# Nanobody substitutions against a STAS domain-containing protein

The target is a STAS domain-containing protein: MRHRPMASNDQLQRNGDTLAVSGVLDRAAVTDLWPRALAQLAGARTLDLSGVQRLDSAGVAMLAELAARLRSNGNGTVVGKASGLDELCAAYRLSPSLDFQA

The starting nanobody (both chains are numbered sequentially): QVQLQESGGGLVQAGGSLRLSCAASGIVSSISYMAWYRQTPGKQRERIAIILALGSTDYVDSVKGRFTISRDDAKNTMYLQMNSLIPEDTAVYYCNLRDFLSDDGEDFWGRGTQVTVSS

The predicted pose of the binder on its target:
Amino acid sequence: MRHRPMASNDQLQRNGDTLAVSGVLDRAAVTDLWPRALAQLAGARTLDLSGVQRLDSAGVAMLAELAARLRSNGNGTVVGKASGLDELCAAYRLSPSLDFQA
Amino acid sequence: QVQLQESGGGLVQAGGSLRLSCAASGIVSSISYMAWYRQTPGKQRERIAIILALGSTDYVDSVKGRFTISRDDAKNTMYLQMNSLIPEDTAVYYCNLRDFLSDDGEDFWGRGTQVTVSS
């Protein structure tokens, strides 16, 4: 219910087993979001990117770290797709689901 | 500015082991990737192992099960343990660090260390 009000429009939200990331993920945002994401990652099973509007290499690096950590903890999954993610993943040899590629 | 220094290369017989180290000096942010590349004459430099800031790793198939990358952030040092070496592993090995929170997302390279595996 209160998750709809303007007061809850945070770039990082934990909803049950889901860690949702939203907005613009650039270097400035990642500097703030990274320690907060690490604090909220325990027990998460899903990384939801559906709210991500734009990202650069810092954003991709953070999302790849979170995805890798989720998968090491068990049956982690990545859902949603951010604009430009495919191109950046290719540059860092990551799959669109943020898996490492050989 | 970050500087990388490789050590531990040398001559080793096939079947042997070698441990490479890469010491980083300077300020490295909390979100950085470190990797080992190798290069033989006439070929492009190949990333063979990568380790993420939180310790997740990935390897190319040709070294999986034989090589282990690790990092010790307290010492700002990355390692490559190379076991069951074969002559095809002969190359110059380079360490690489990419710092995603630096102003330019800078990519740093060591000078390289030679590994030679004799049959």

Every structure and binding outcome here is a computational prediction, not an assay result.

## Ser30 to tyrosine, Phe100 to glutamine

Introduce tyrosine in place of the binder's Ser30 and glutamine in place of its Phe100, and predicted binding falls steeply below the starting design, our baseline. Ser30, in CDR1, only grazes target Trp34, while Phe100, in CDR3, packs against target Ser57, Ala61 and Tyr92. The mutant has no reliable pose. Losing the ring could be costly, but so could the added bulk at 30.

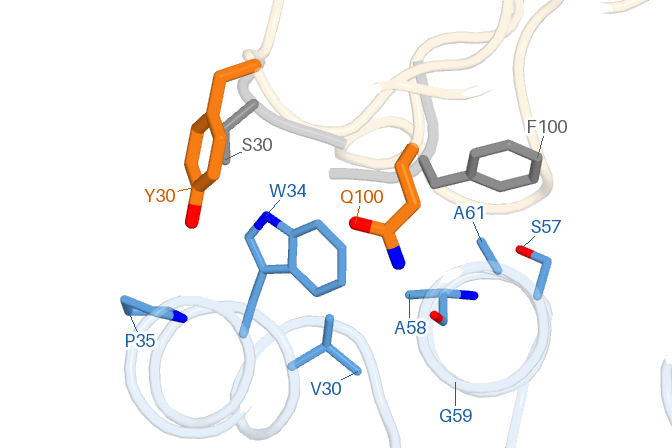
Tyr30 and Gln100 laid onto the earlier pose near target Trp34, Ser57 and Ala61, with old side chains gray, new ones orange and target residues blue. Only one of the repeated predictions is pictured each time, with dashes for its possible hydrogen bonds; the description keeps to bonds found in a majority of the models.

## Leu54 to tryptophan

With tryptophan in place of Leu54, binding probably deteriorates. This CDR2 leucine nestles among target Trp34, Leu38, Glu65 and Arg69, and its backbone hydrogen-bonds to Glu65. The mutant cannot be placed confidently, perhaps because an indole is too large here.

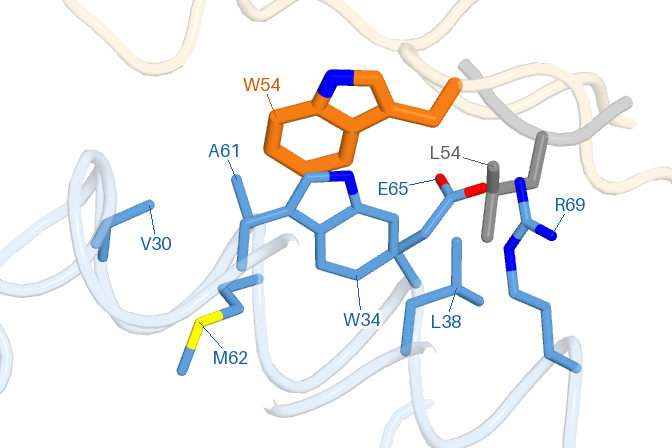
Position 54, leucine to tryptophan, with target Trp34, Leu38, Glu65 and Arg69.

## Val28 to isoleucine, Tyr33 to phenylalanine

The predicted outcome of isoleucine in place of Val28 and phenylalanine in place of Tyr33, both in CDR1, is a large improvement. Position 28 makes no lasting contact either way. Phe33 gives up tyrosine's hydrogen bond to the target's Ala61 backbone, keeps its packing on Ala61 and Glu65, and reaches the target's own Phe100, as does binder Ile50. Nonpolar packing may outweigh the lost bond, though neither substitution is tested alone. Both enter the baseline.

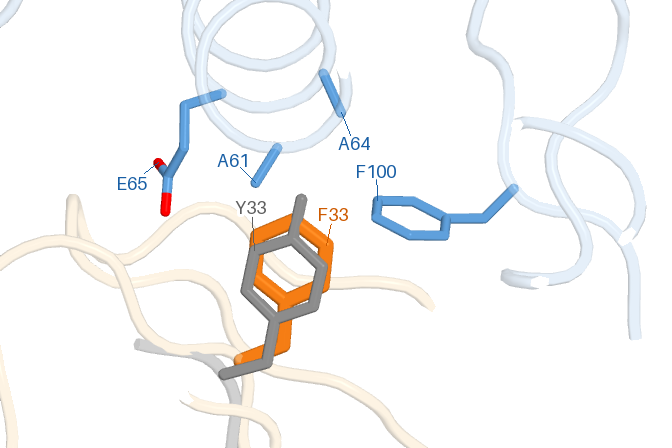
Position 33, tyrosine to phenylalanine, with target Ala61, Glu65 and Phe100.

## Leu52 to phenylalanine, Gly105 to asparagine

With phenylalanine in place of Leu52 and asparagine in place of Gly105, the modelled complex is much less stable. Leu52, in CDR2, bridges target Glu65 and Phe100; the ring abandons Phe100 for Ala64 and Ala68. Asn105, in CDR3, gains a hydrogen bond to target Ser57, but binder Ile31 loses target Ala61. New contacts need not mean a better fit.

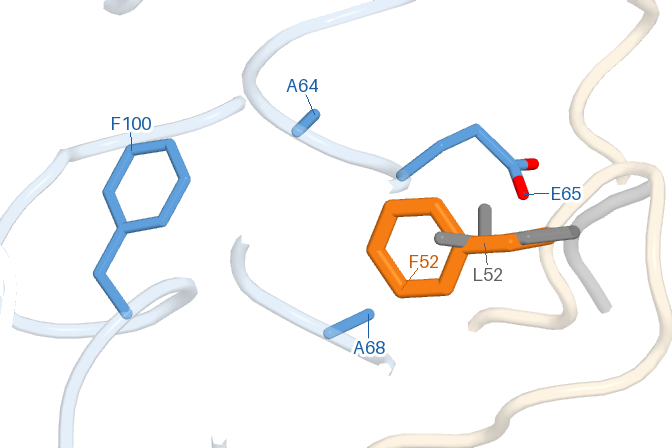
Position 52, leucine to phenylalanine, with target Ala64, Glu65, Ala68 and Phe100.

## Leu54 to isoleucine, Phe100 to histidine

Relative to the baseline, isoleucine in place of Leu54 and histidine in place of binder Phe100 make a far poorer predicted binder. No dependable pose emerges. Isoleucine branches nearer the backbone and histidine is smaller and more polar, so either could upset a close fit.

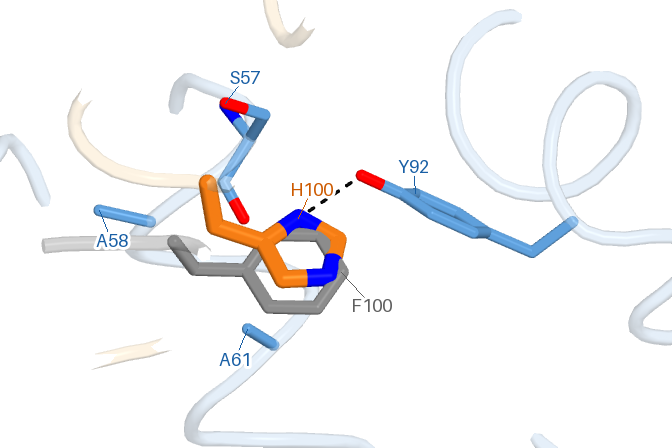
Binder position 100, phenylalanine to histidine, with target Ser57, Ala58, Ala61 and Tyr92.

## Ile50 to valine, Leu101 to tyrosine

Introduce valine in place of Ile50 and tyrosine in place of Leu101, and expected binding declines sharply. Ile50, in CDR2, rests on target Phe100, and Leu101, in CDR3, on target Val30. One nonpolar contact residue shrinks while another grows, and without a trustworthy pose we cannot separate their effects.

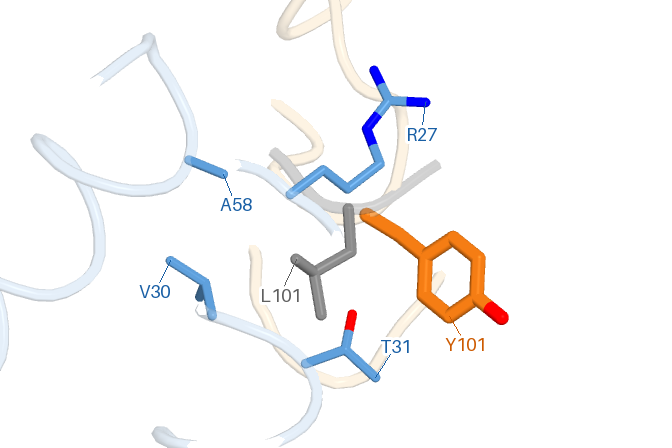
Tyr101 laid onto the earlier pose beside target Arg27, Val30 and Thr31.

## Ser32 to arginine, Phe100 to tyrosine

For the mutant with arginine in place of Ser32 and tyrosine in place of binder Phe100, binding probably weakens greatly. Ser32, in CDR1, only brushes target Glu65. Arginine might pair with that acid, yet the mutant finds no convincing pose. Its bulk or tyrosine's extra hydroxyl could be responsible.

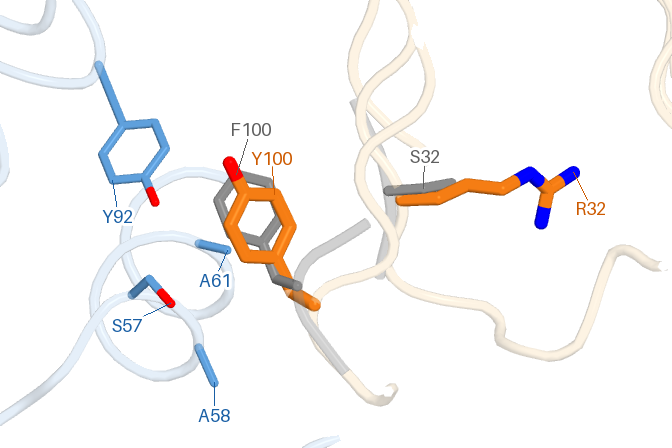
Binder position 100, phenylalanine to tyrosine, from the Arg32 double mutant, with target Ser57, Ala61 and Tyr92.

## Arg98 to methionine, Leu101 to glutamine

The computed outcome of methionine in place of Arg98 and glutamine in place of Leu101, both in CDR3, is a loss of binding. Methionine still packs on target Tyr92, but glutamine trades Val30 for a backbone hydrogen bond with target Arg27. The binder shifts, and its Ile31 leaves target Trp34 and Ala61. The new polar contacts apparently fail to repay the lost packing.

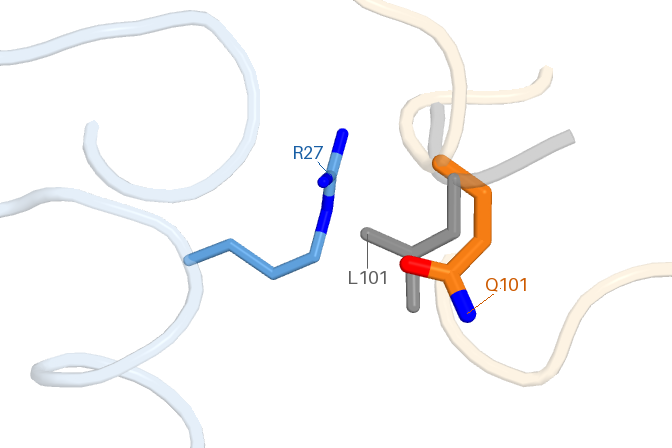
Position 101, leucine to glutamine, near target Arg27, with the old binder laid onto the new pose.

## Ile31 to leucine, Asp103 to glutamine

With leucine in place of Ile31 and glutamine in place of Asp103, the predicted complex is more stable. Leu31, in CDR1, keeps target Trp34 and Ala61 and adds Met62 and Glu65. Binder Ser30 now hydrogen-bonds to Trp34, and binder Leu101 reaches target Thr31. Position 103, in CDR3, only skims target Arg27 before and after. Leucine's shape may suit this helical surface, but the gain belongs to the pair, and both are carried forward.

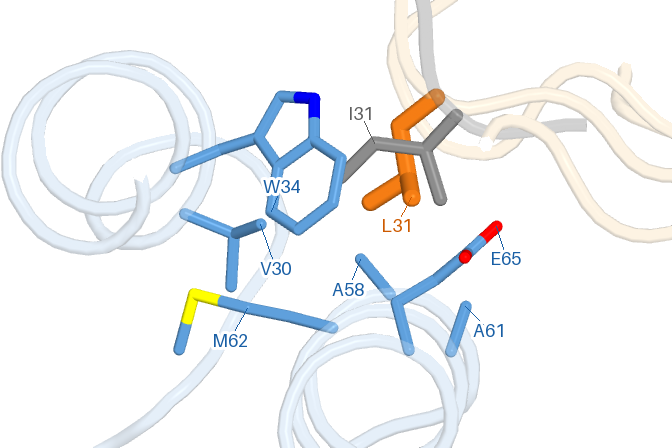
Position 31, isoleucine to leucine, with target Trp34, Ala61, Met62 and Glu65.

## Leu31 to phenylalanine, Phe100 to aspartate

Phenylalanine in place of Leu31 and aspartate in place of binder Phe100 make a much poorer predicted binder. Aspartate forms a salt bridge with target Arg27 but drops Ala58, Ala61 and Tyr92. In the shifted pose, Phe31 leaves target Trp34 and Met62, and binder Ser30 loses its hydrogen bonds. One charge pair seems a poor exchange for all this.

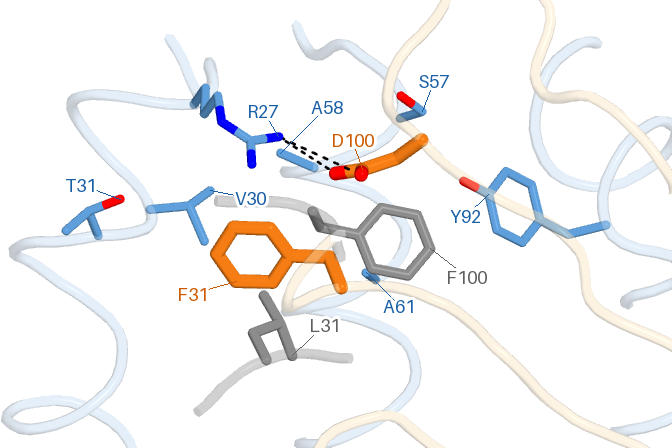
Phe31 and Asp100 with target Arg27, Val30, Ala58 and Ala61.

## Leu52 to valine

Introduce valine in place of Leu52, and modelled binding declines. Valine keeps target Glu65 but swaps Phe100 for Leu98, while binder Arg98 loses target Tyr92. Phenylalanine here also lost target Phe100, suggesting that leucine's reach and shape suit the gap.

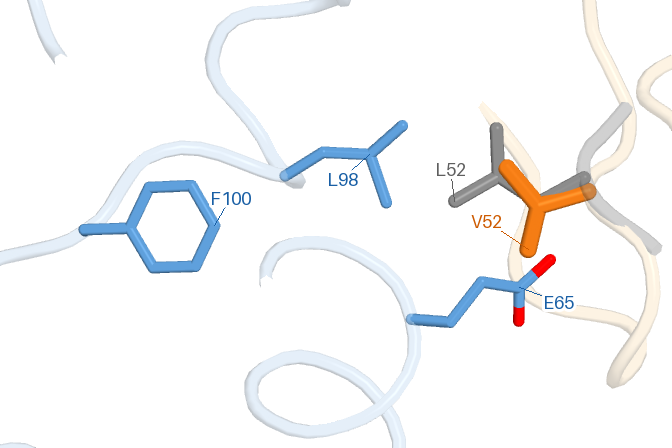
Position 52, leucine to valine, with target Glu65, Leu98 and Phe100.

## Leu31 to phenylalanine

With phenylalanine in place of Leu31 on its own, binding probably deteriorates severely. The ring keeps leucine's partners and even adds target Val30. However, binder Ser30 loses a hydrogen bond to target Trp34, and binder Arg98 and Glu106 lose contacts with Tyr92 and Ser57. The larger side chain may unsettle its surroundings.

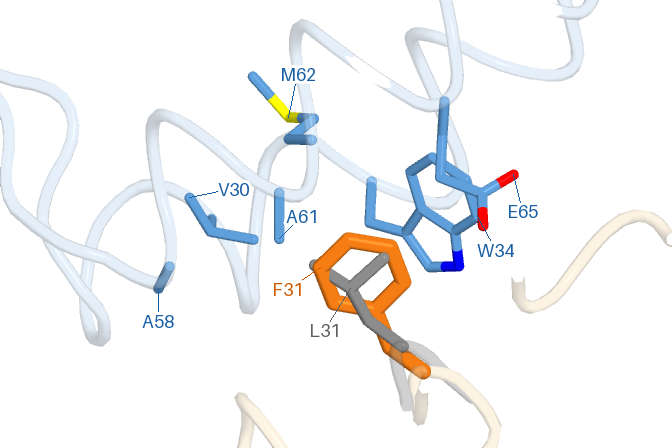
Position 31, leucine to phenylalanine, with target Val30, Trp34, Ala61 and Met62.

## Phe33 to tyrosine, Leu54 to threonine

The predicted outcome of tyrosine in place of Phe33 and threonine in place of Leu54 is a heavy loss. Tyr33 leaves target Ala61, Glu65 and Tyr92 for Leu94, and binder Ile50 loses target Phe100. Thr54 adds a hydrogen bond to target Glu65 but no longer reaches Arg69. Both substitutions bring hydroxyls to sites that seem to prefer hydrocarbon.

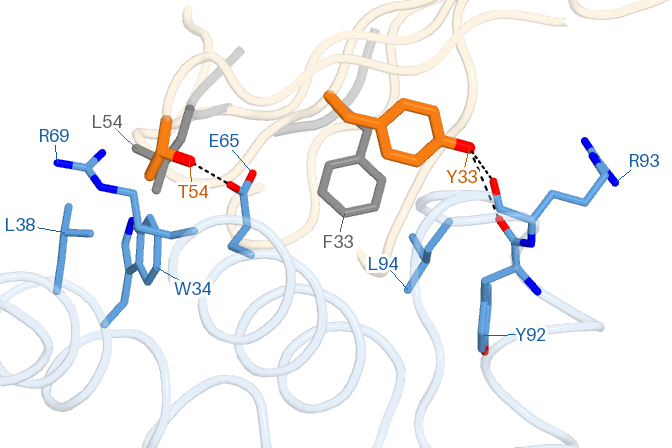
Tyr33 and Thr54 with target Trp34, Leu38, Glu65 and Leu94.

## Ile50 to leucine, Ser102 to aspartate

With leucine in place of Ile50 and aspartate in place of Ser102, the modelled complex is about equally stable. Leu50 touches target Phe100 more lightly, and CDR3 position 102 remains at the fringe of target Arg27, without a salt bridge. Both changes seem tolerated, but neither is kept.

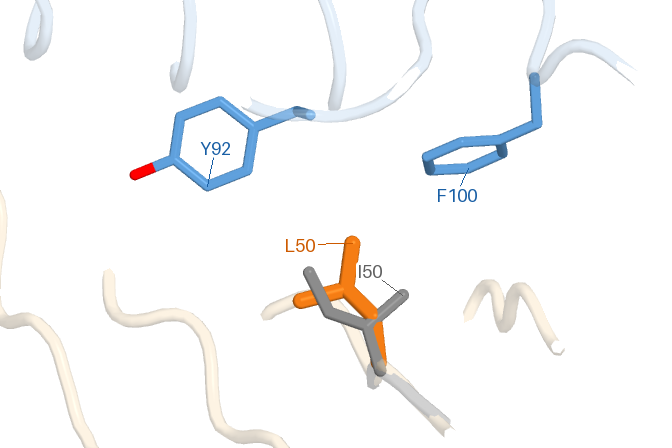
Position 50, isoleucine to leucine, with target Tyr92 and Phe100.

## Leu31 to tyrosine, Ile50 to tryptophan

Tyrosine in place of Leu31 and tryptophan in place of Ile50 make a far weaker predicted binder. Trp50 still meets target Phe100, but the pose moves: Tyr31 leaves target Trp34, Met62 and Glu65 for Arg27 and Ala58, and binder Ser30 loses its hydrogen bonds. This fits the idea that position 31 accommodates rings poorly, though tryptophan may contribute.

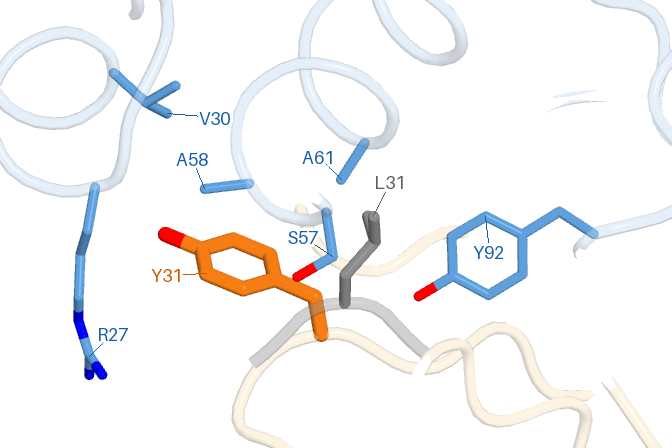
Position 31, leucine to tyrosine, near target Arg27, Ala58 and Ala61, with the old binder laid onto the new pose.

## Leu101 to tyrosine

Introduce tyrosine in place of Leu101 alone, and predicted binding drops steeply. Leucine lies against target Val30 and Thr31, whereas the mutant has no credible pose. The long, polar-tipped ring presumably fits poorly, which could also explain the earlier result with Val50.

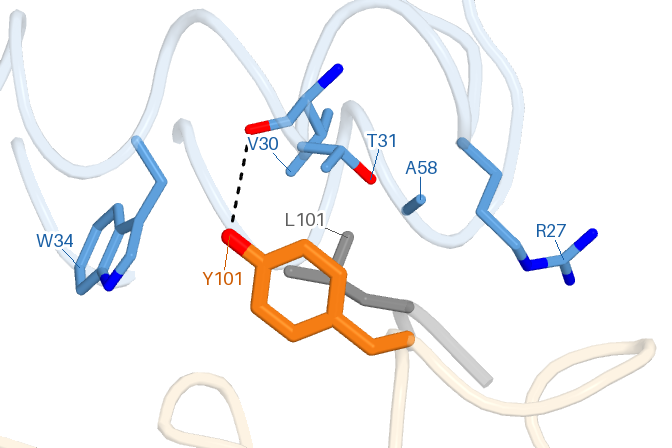
Position 101, leucine to tyrosine, with target Arg27, Val30 and Thr31.

## Leu54 to arginine, Leu101 to aspartate

For arginine in place of Leu54 with aspartate in place of Leu101, binding probably suffers greatly. Arg54 loses target Leu38 and Arg69, and Asp101 exchanges target Val30 and Thr31 for a salt bridge with Arg27. The pose shifts, bringing binder Arg98 near the like-charged target Arg93. Charges appear to be poor replacements for these leucines.

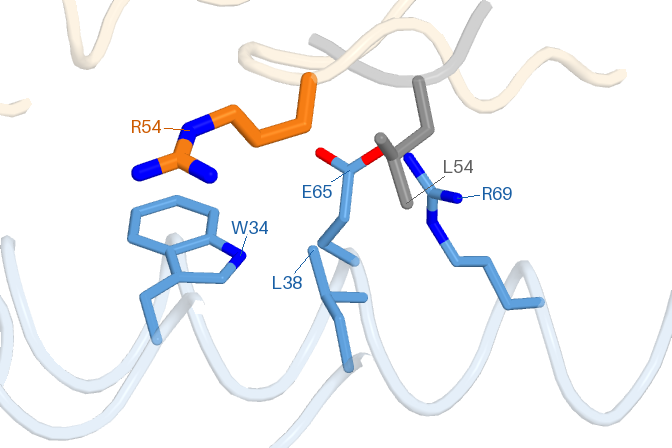
Position 54, leucine to arginine, with target Trp34, Leu38, Glu65 and Arg69.

## Asp58 to tryptophan

The computed outcome of tryptophan in place of Asp58 is improved binding. This CDR2 aspartate touches only target Phe100. Tryptophan spreads across the target's Phe100, Gln101 and Ala102 and hydrogen-bonds to the Phe100 backbone, while binder Arg47, in the framework, gains a bond to the Gln101 backbone. This loop apparently has room for a broad ring, and the substitution is kept.

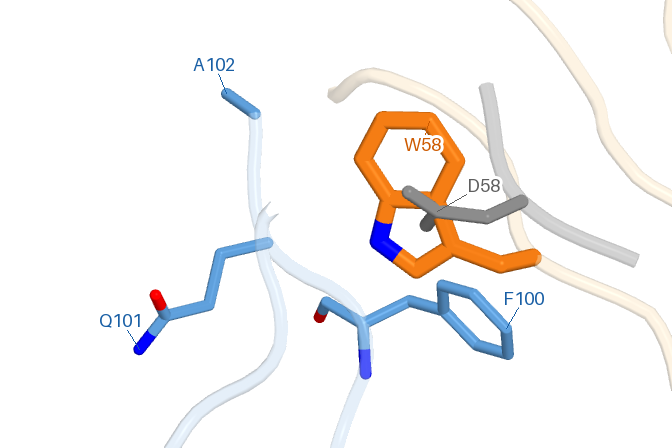
Position 58, aspartate to tryptophan, with target Phe100, Gln101 and Ala102.

## The resulting design

The best design carries Ile28, Leu31, Phe33, Trp58 and Gln103. It has a confidently modelled interface and is predicted to bind far better than the starting nanobody.

Its sequence: QVQLQESGGGLVQAGGSLRLSCAASGIISSLSFMAWYRQTPGKQRERIAIILALGSTWYVDSVKGRFTISRDDAKNTMYLQMNSLIPEDTAVYYCNLRDFLSQDGEDFWGRGTQVTVSS

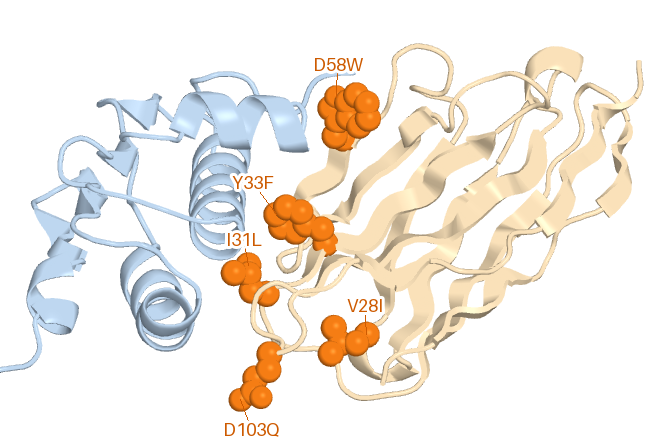
The final complex, with the target pale blue, the binder pale orange and side chains that differ from the start as orange spheres.

## What this target wants

On the target's helices, the predictions favor closely fitted nonpolar side chains. Binder Leu31 and Leu54 share target Trp34 and Glu65, and Leu101 covers Val30 and Thr31. Binder Phe100 lies on Ala58, Ala61 and Tyr92; every mutant replacing it fares much worse, though each carries a second substitution. Hydrogen bonds from binder Ser30 to Trp34, Arg98 to Tyr92, and the backbone at 53 and 54 to Glu65 accompany this packing.

Around the target's Phe100, the predictions favor binder Phe33, Leu52, isoleucine or leucine at 50, and Trp58, the one position where a newly added ring helps on its own. They argue against rings at binder positions 31, 54 and 101, against resizing Leu52, and against giving up nonpolar packing for a salt bridge with target Arg27.